A phenylalanine on an exposed helix marks this site on a probable molybdenum cofactor guanylyltransferase from Flavobacteriales, offering a hydrophobic ring amid charged and polar neighbours. Its designed partner is a 69-residue minibinder. Every structure and outcome here reflects a computational view of the interface, and none is measured.

Target sequence: MKAIIIAGGKSSRMGQDKASMILGRKTLIQHIIDNLSFVFDEIFISGNHSNYPISKGIIKDVTTQKGPMGGIRSALEFCQEDIFVCSCDMPFVSSDLIENILQKKVEYRINVVRFGEKIYPVLGIYPFSILNDLKKTIDNGNLRMTSFLEQQNAHYIDFEDSFEHQLLNINTPENFRNAEIIFNKNL

Starting binder: MEGLTSAERIAVFAAQLRPRRNRAYERKVAERGGDPAKLTPADRALLARPAEINRNDLEDFEDRERARQ

Predicted starting complex, target first:
Amino acid sequence: MKAIIIAGGKSSRMGQDKASMILGRKTLIQHIIDNLSFVFDEIFISGNHSNYPISKGIIKDVTTQKGPMGGIRSALEFCQEDIFVCSCDMPFVSSDLIENILQKKVEYRINVVRFGEKIYPVLGIYPFSILNDLKKTIDNGNLRMTSFLEQQNAHYIDFEDSFEHQLLNINTPENFRNAEIIFNKNL
Amino acid sequence: MEGLTSAERIAVFAAQLRPRRNRAYERKVAERGGDPAKLTPADRALLARPAEINRNDLEDFEDRERARQ
């Protein structure tokens, strides 16, 4: 299975490019790539820029046009198989969390993380079989991830409170400060 | 990890890294029909990355433990 990092969002609230922000000795995106590399041999970044760090290895850009939903469509078209998707703003997602998703997945369904009432549409598995329905949804202008998940009868993988820190999204300077605090406590 | 010395915390952290590499190896062997003898040179090159990542993570953890002193 190929892993896709969805990186199409704007960074205006951060005041700088999120991909270049450093947590410890690594950029945010390098943390994500490293954790994916324990599980996946092929890792791609779906985004419309050269702003992301490119290192020696398996990283390739996949162009996106319609936010996260467009990024997932383009990745399914490019890969021609089921894909694992991960948001570029979740640097604490561990290889153990990824393994739990793979162990608990249901075949031929969208499988995404849920924590309490919060759904993480850009953390899970999107089967190739839903590509035509995804295309139709995008073409109709329906770009709401949660509505598409409901339409597709997605499988929600529930995670316990011990995983909460791994599900931190970094979208604001306050979120990054919180991430630094968590990281410096030797998580 | 509270109540442990820095050396003990480093040892615990190091022990947690080996399963990550072992799972990556087991997945690659499973892709080859469960036969380790079928691992290609390309497969072995890919499996070097998990080992490198673990080594780098351990060094970073060790440096953070030194900084606490």

That ring, target Phe38, meets binder Arg20, Pro50, Ile53 and Asn54. The binder's first helix pairs basic side chains with target Asp41, Asp96 and Glu99, while its second pairs aspartates with target Arg25 and Lys26. Each step mutates the baseline, the best binder so far.

## Step 1: Arg49→Phe

Think of Arg49→Phe as a large downgrade to predicted binding. Binder Arg49, in the second helix, has no stable target contact, and the variant cannot be placed reliably, so contacts leave the loss unexplained. The baseline stands.

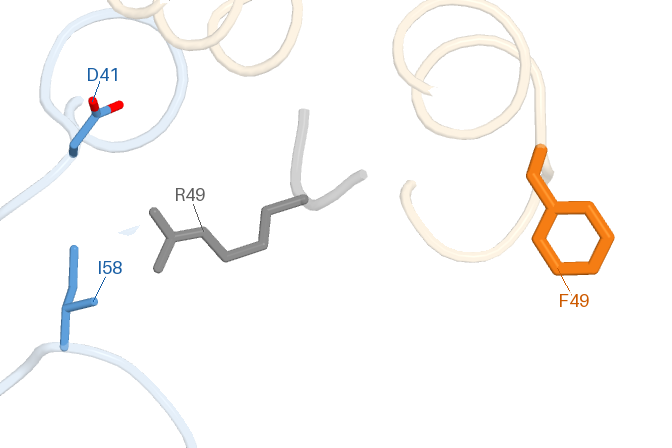
Arg49→Phe overlaid on the baseline pose, with the old side chain gray, the new one orange, and target Asp41 and Ile58 blue. Each close-up shows one of several predicted models, with close polar atoms joined by dashes; a bond that most other predictions lack is treated as absent in the text.

## Step 2: Ile53→Val

The Ile53→Val variant's affinity is estimated to be far below the baseline's. Isoleucine rests against target Asp34 and Phe38, whereas valine yields no dependable pose. Being a carbon shorter, it may fill that space poorly. Isoleucine stays.

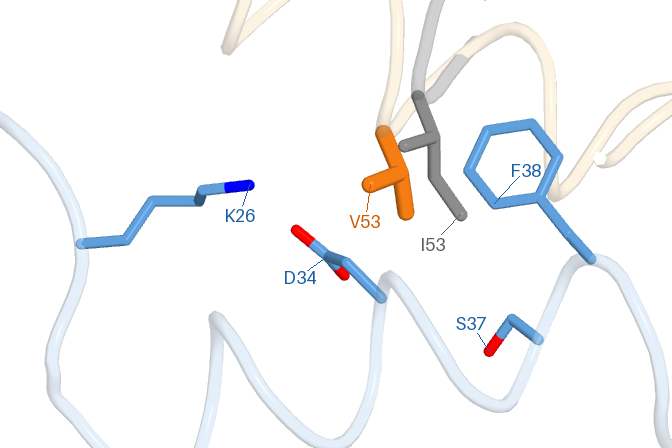
Ile53→Val on the baseline pose, with target Lys26, Asp34, Ser37 and Phe38.

## Step 3: Arg27→Leu, Asp57→Ser, Asp63→Val

Carrying these mutations, the binder is expected to bind far worse than the baseline. Binder Arg27, Asp57 and Asp63 form salt bridges with target Glu99, Lys26 and Arg25, respectively. Uncharged replacements cannot, which may explain why no clear pose emerges, although their effects are inseparable. None is kept.

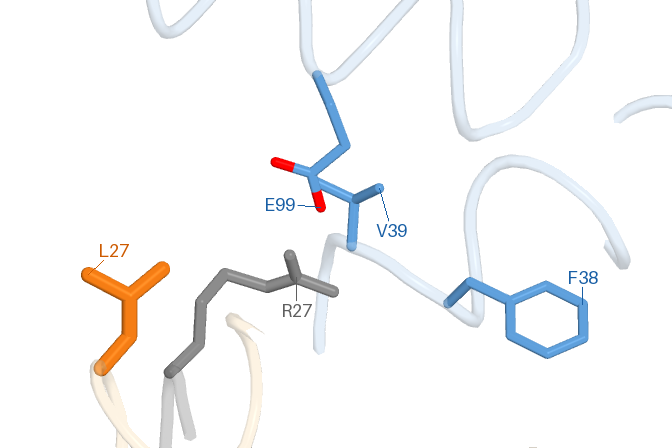
Arg27→Leu on the baseline pose, with target Phe38, Val39 and Glu99.

## Step 4: Ala24→Glu

In the prediction, the Ala24→Glu variant looks like a much worse binder than the baseline. This first-helix alanine grazes target Phe38. The variant's placement is uncertain, but a larger, charged group plausibly sits badly beside the ring. Alanine stays.

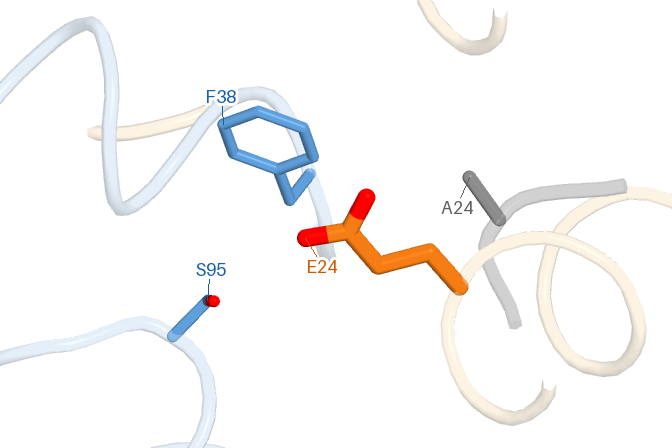
Ala24→Glu on the baseline pose, with target Phe38 and Ser95.

## Step 5: Arg64→Pro

Per the model, Arg64→Pro probably lowers affinity sharply. The arginine lies against target Phe183 and hydrogen-bonds to its backbone. Proline cannot donate that bond and may also distort the second helix. The variant has no convincing pose and is dropped.

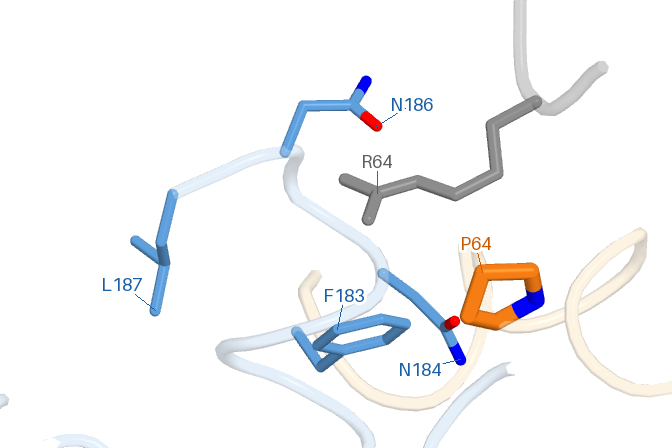
Arg64→Pro on the baseline pose, with target Phe183, Asn184 and Asn186.

## Step 6: Asp63→Glu

Think of Asp63→Glu as a major downgrade to computed binding. The aspartate touches target Arg25 and forms a salt bridge with it, while the variant cannot be positioned with confidence. Glutamate preserves the charge, so the contacts do not readily explain this. Aspartate stays.

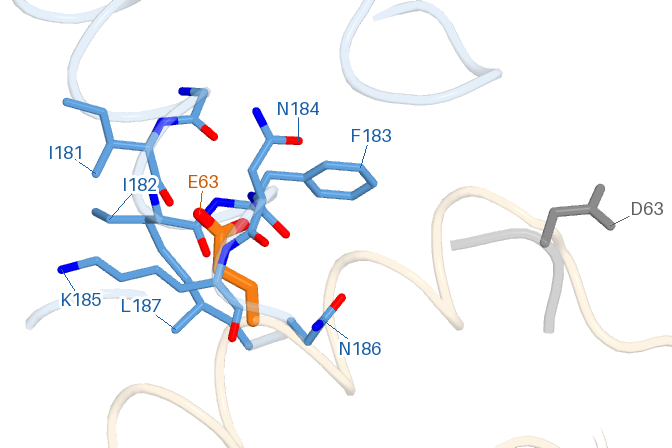
Asp63→Glu on the baseline pose, with target residues Glu180 through Leu187.

## Step 7: Ile53→Thr, Arg64→Met

This variant's affinity is estimated to be much lower than the baseline's, and its pose is unresolved. Threonine brings a polar group where isoleucine meets target Phe38, and methionine cannot reproduce arginine's hydrogen bond to target Phe183. Either could be responsible, and both are discarded.

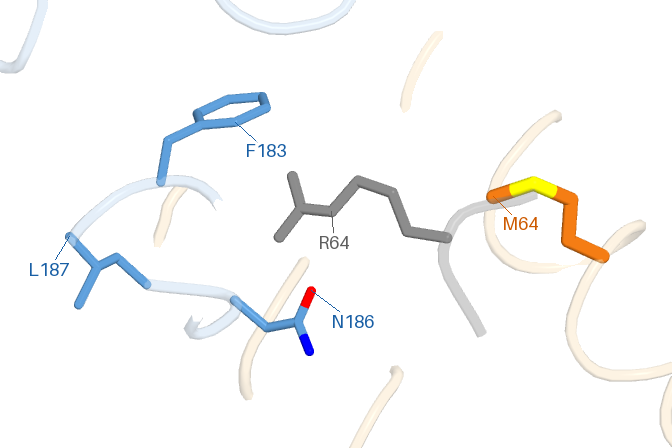
Arg64→Met on the baseline pose, with target Phe183, Asn186 and Leu187.

## Step 8: Arg20→Val, Arg23→Lys, Arg27→Pro

With these mutations, the binder is predicted to bind worse than the baseline. The arginines engage target Phe38, Val39, Asp96 and Glu99, but no replacement holds a lasting contact. The binder shifts, bringing its Arg18 to target Phe38 and Ser95 and its Arg49 to target Ser37, while its Lys28 loses target Asp41. The new contacts apparently fail to compensate, and the baseline stands.

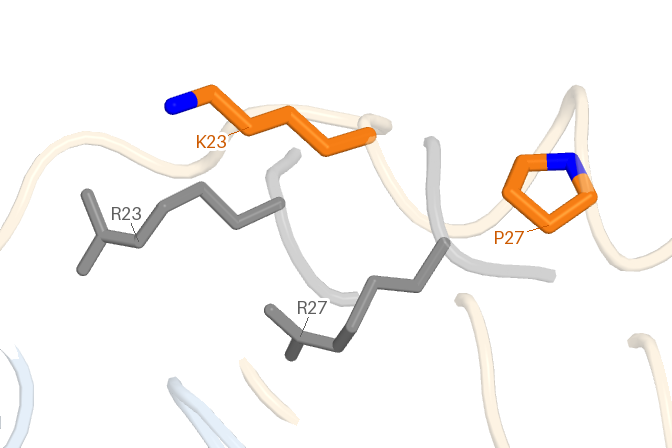
Arg27→Pro and Arg23→Lys, with the old binder overlaid on the new pose.

## Step 9: Arg21→Val, Pro41→Asp

As modelled, this variant looks like a far better binder than the baseline. Binder Arg21 only brushes target Phe38, whereas valine settles against it. Binder position 41 makes no consistent contact before or after. Added hydrophobic packing is a plausible cause, though neither mutation is tested alone. Both enter the baseline.

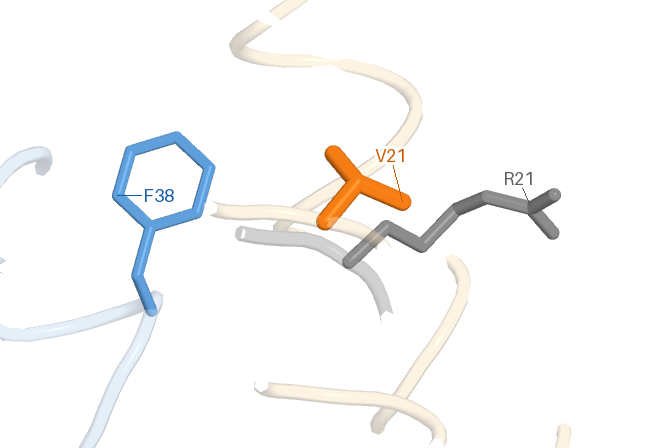
Arg21→Val beside target Phe38.

## Step 10: Glu59→Gln

Per the model, Glu59→Gln probably boosts affinity. In the current baseline this glutamate forms a salt bridge with target Arg25, which glutamine gives up. Meanwhile, binder Asp63 gains packing against Arg25, and binder Arg23 gains packing and a salt bridge with target Glu99. With binder Asp60 and Asp63 nearby, another acid may be redundant. Glutamine is carried forward.

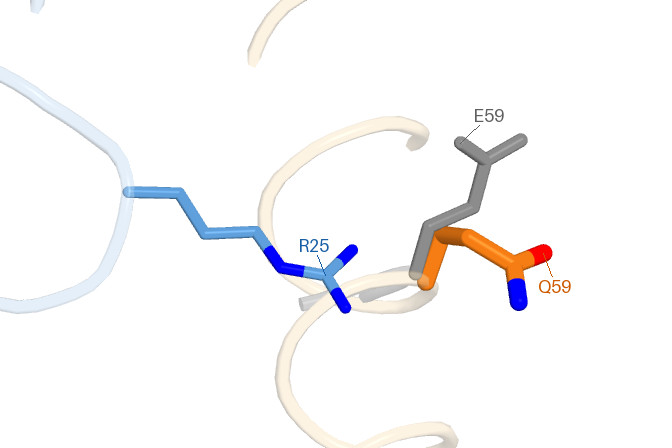
Glu59→Gln beside target Arg25.

## Step 11: Ile53→Leu, Phe61→Leu

Think of this pair as a steep downgrade to predicted binding. Binder Ile53 contacts target Asp34 and Phe38, and binder Phe61 leans on target Asn186; the variant has no trustworthy pose. Leucine is also hydrophobic, so shape may matter at either position. Neither mutation is kept.

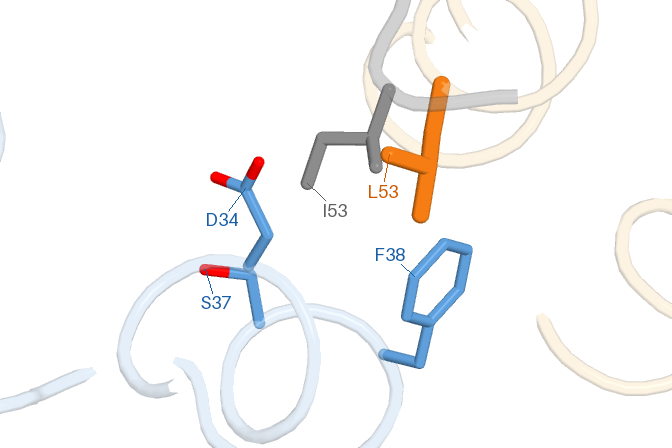
Ile53→Leu on the baseline pose, with target Asp34, Ser37 and Phe38.

## Step 12: Arg23→Val, Arg27→Glu, Leu46→Phe

Affinity for this variant is estimated to fall far below the baseline's, and no reliable complex emerges. Removing the arginines forfeits salt bridges to the target's Asp96 and Glu99 patch, which glutamate may repel. Phenylalanine also adds bulk where leucine touches target Asp41, so the cause is not isolated. The baseline stands.

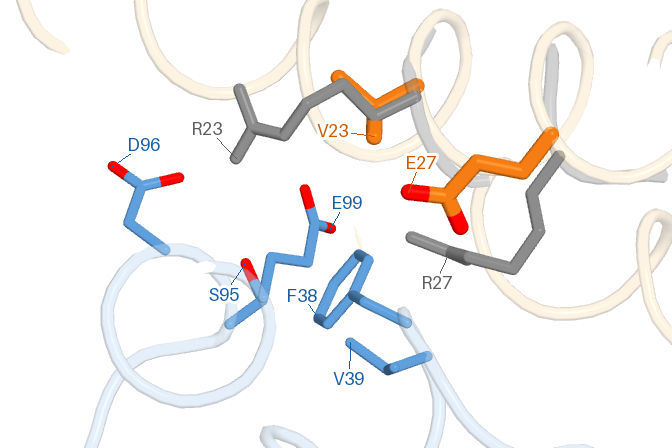
Arg27→Glu and Arg23→Val on the baseline pose, with target Phe38, Val39, Asp96 and Glu99.

## Step 13: Pro19→Ser, Val21→Phe, Pro50→Leu

Carrying these mutations, the binder is expected to bind better than the baseline. Leucine extends proline's contact with target Phe38 to include Ser37. Binder Phe21 only skims the ring that valine pressed against, and position 19 still lacks a stable contact.

Farther along, binder Phe61 and Arg64 gain hydrogen bonds to target Asn186 and Phe183, respectively, while some contacts disappear, including binder Arg27's salt bridge with target Glu99. Broader packing or the removal of helical prolines may help. All three mutations join the baseline.

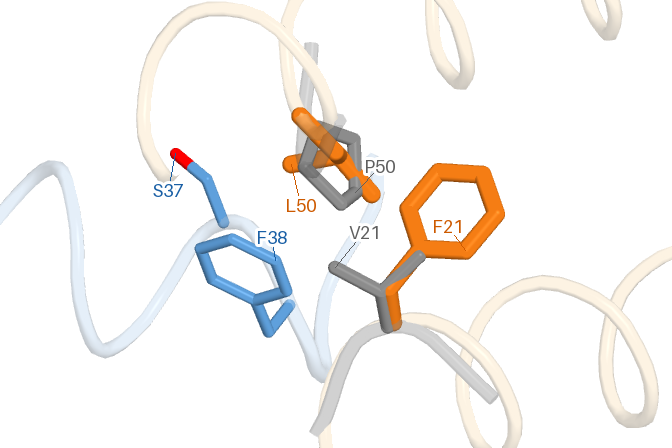
Pro50→Leu and Val21→Phe with target Ser37 and Phe38.

## Step 14: Ser19→Glu, Phe21→Trp, Gln59→Glu

In the prediction, this variant looks like neither a better nor a worse binder than the baseline. Binder position 19 remains unengaged, and tryptophan, like phenylalanine, merely grazes target Phe38. Binder Glu59 regains its salt bridge with target Arg25, but binder Asp60 trades its own for a hydrogen bond to that residue's backbone. The acids may be competing for one partner. The baseline is retained.

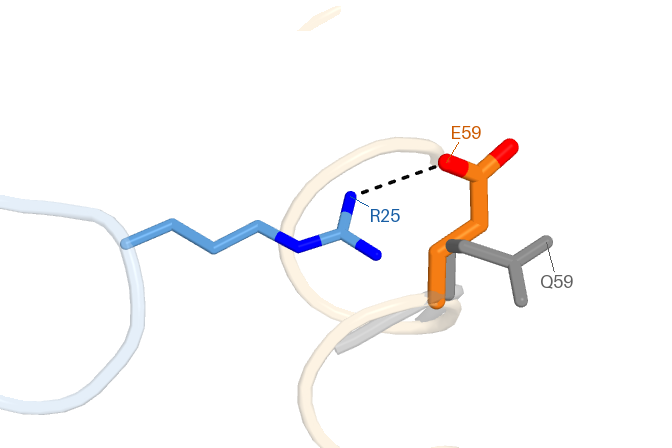
Gln59→Glu beside target Arg25.

## Step 15: Asn22→Arg, Phe61→His, Asp63→Glu

Per the model, these mutations probably leave affinity about unchanged. Binder position 22 has no persistent contact either way. Histidine keeps the packing against target Asn186 but loses the backbone hydrogen bond, and glutamate preserves the salt bridge with target Arg25. Given step 6, the effect of Asp63→Glu seems to depend on the surrounding sequence. None is adopted.

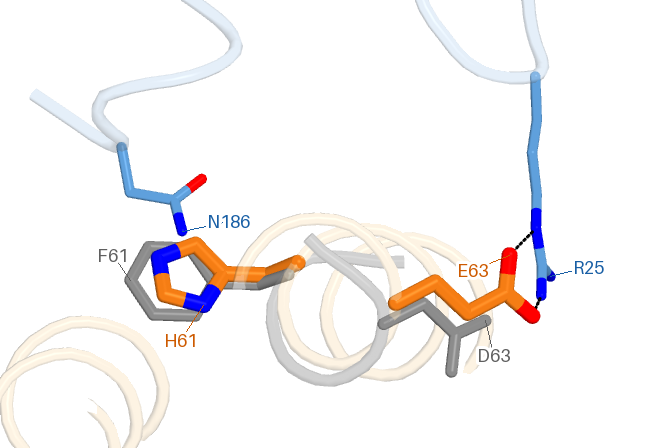
Phe61→His and Asp63→Glu with target Arg25 and Asn186.

## What the target wants

The best design comes from step 13 and is predicted to bind far better than the start, with a confidently modelled interface. Its net mutations are Pro19→Ser, Arg21→Phe, Pro41→Asp, Pro50→Leu and Glu59→Gln.

Final binder: MEGLTSAERIAVFAAQLRSRFNRAYERKVAERGGDPAKLTDADRALLARLAEINRNDLQDFEDRERARQ

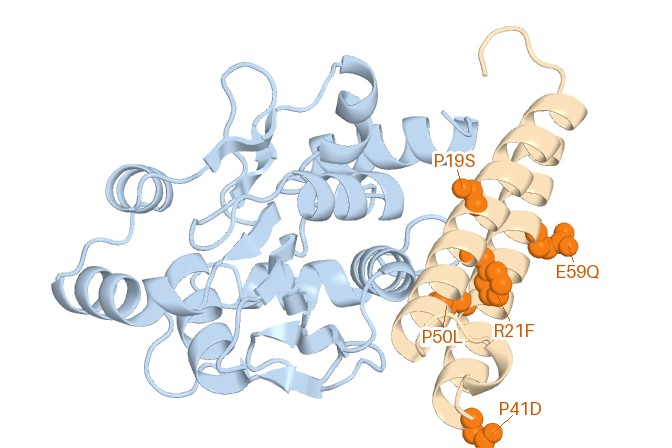
The final complex, with the target pale blue, the binder pale orange, and side chains that differ from the start as orange spheres.

The predictions favor surrounding target Phe38 with binder Arg20, Leu50, Ile53 and Asn54, with alanine at 24 and perhaps a hydrophobic residue at 21. Around this core they favor complementary charges: basic binder residues at 23, 27 and 28 for target Asp96, Glu99 and Asp41, and acidic ones at 57, 60 and 63 for target Lys26 and Arg25. Binder position 59 needs no charge. Binder Phe61, Arg64, Glu65 and Arg68 supply packing and hydrogen bonds along target Phe183 to Asn186.

They disfavor glutamate at binder position 24, phenylalanine at 49 and proline at 64. Every variant replacing binder Ile53, Arg23, Arg27 or Arg64 is also predicted to bind worse, although most carry other mutations that could share the responsibility.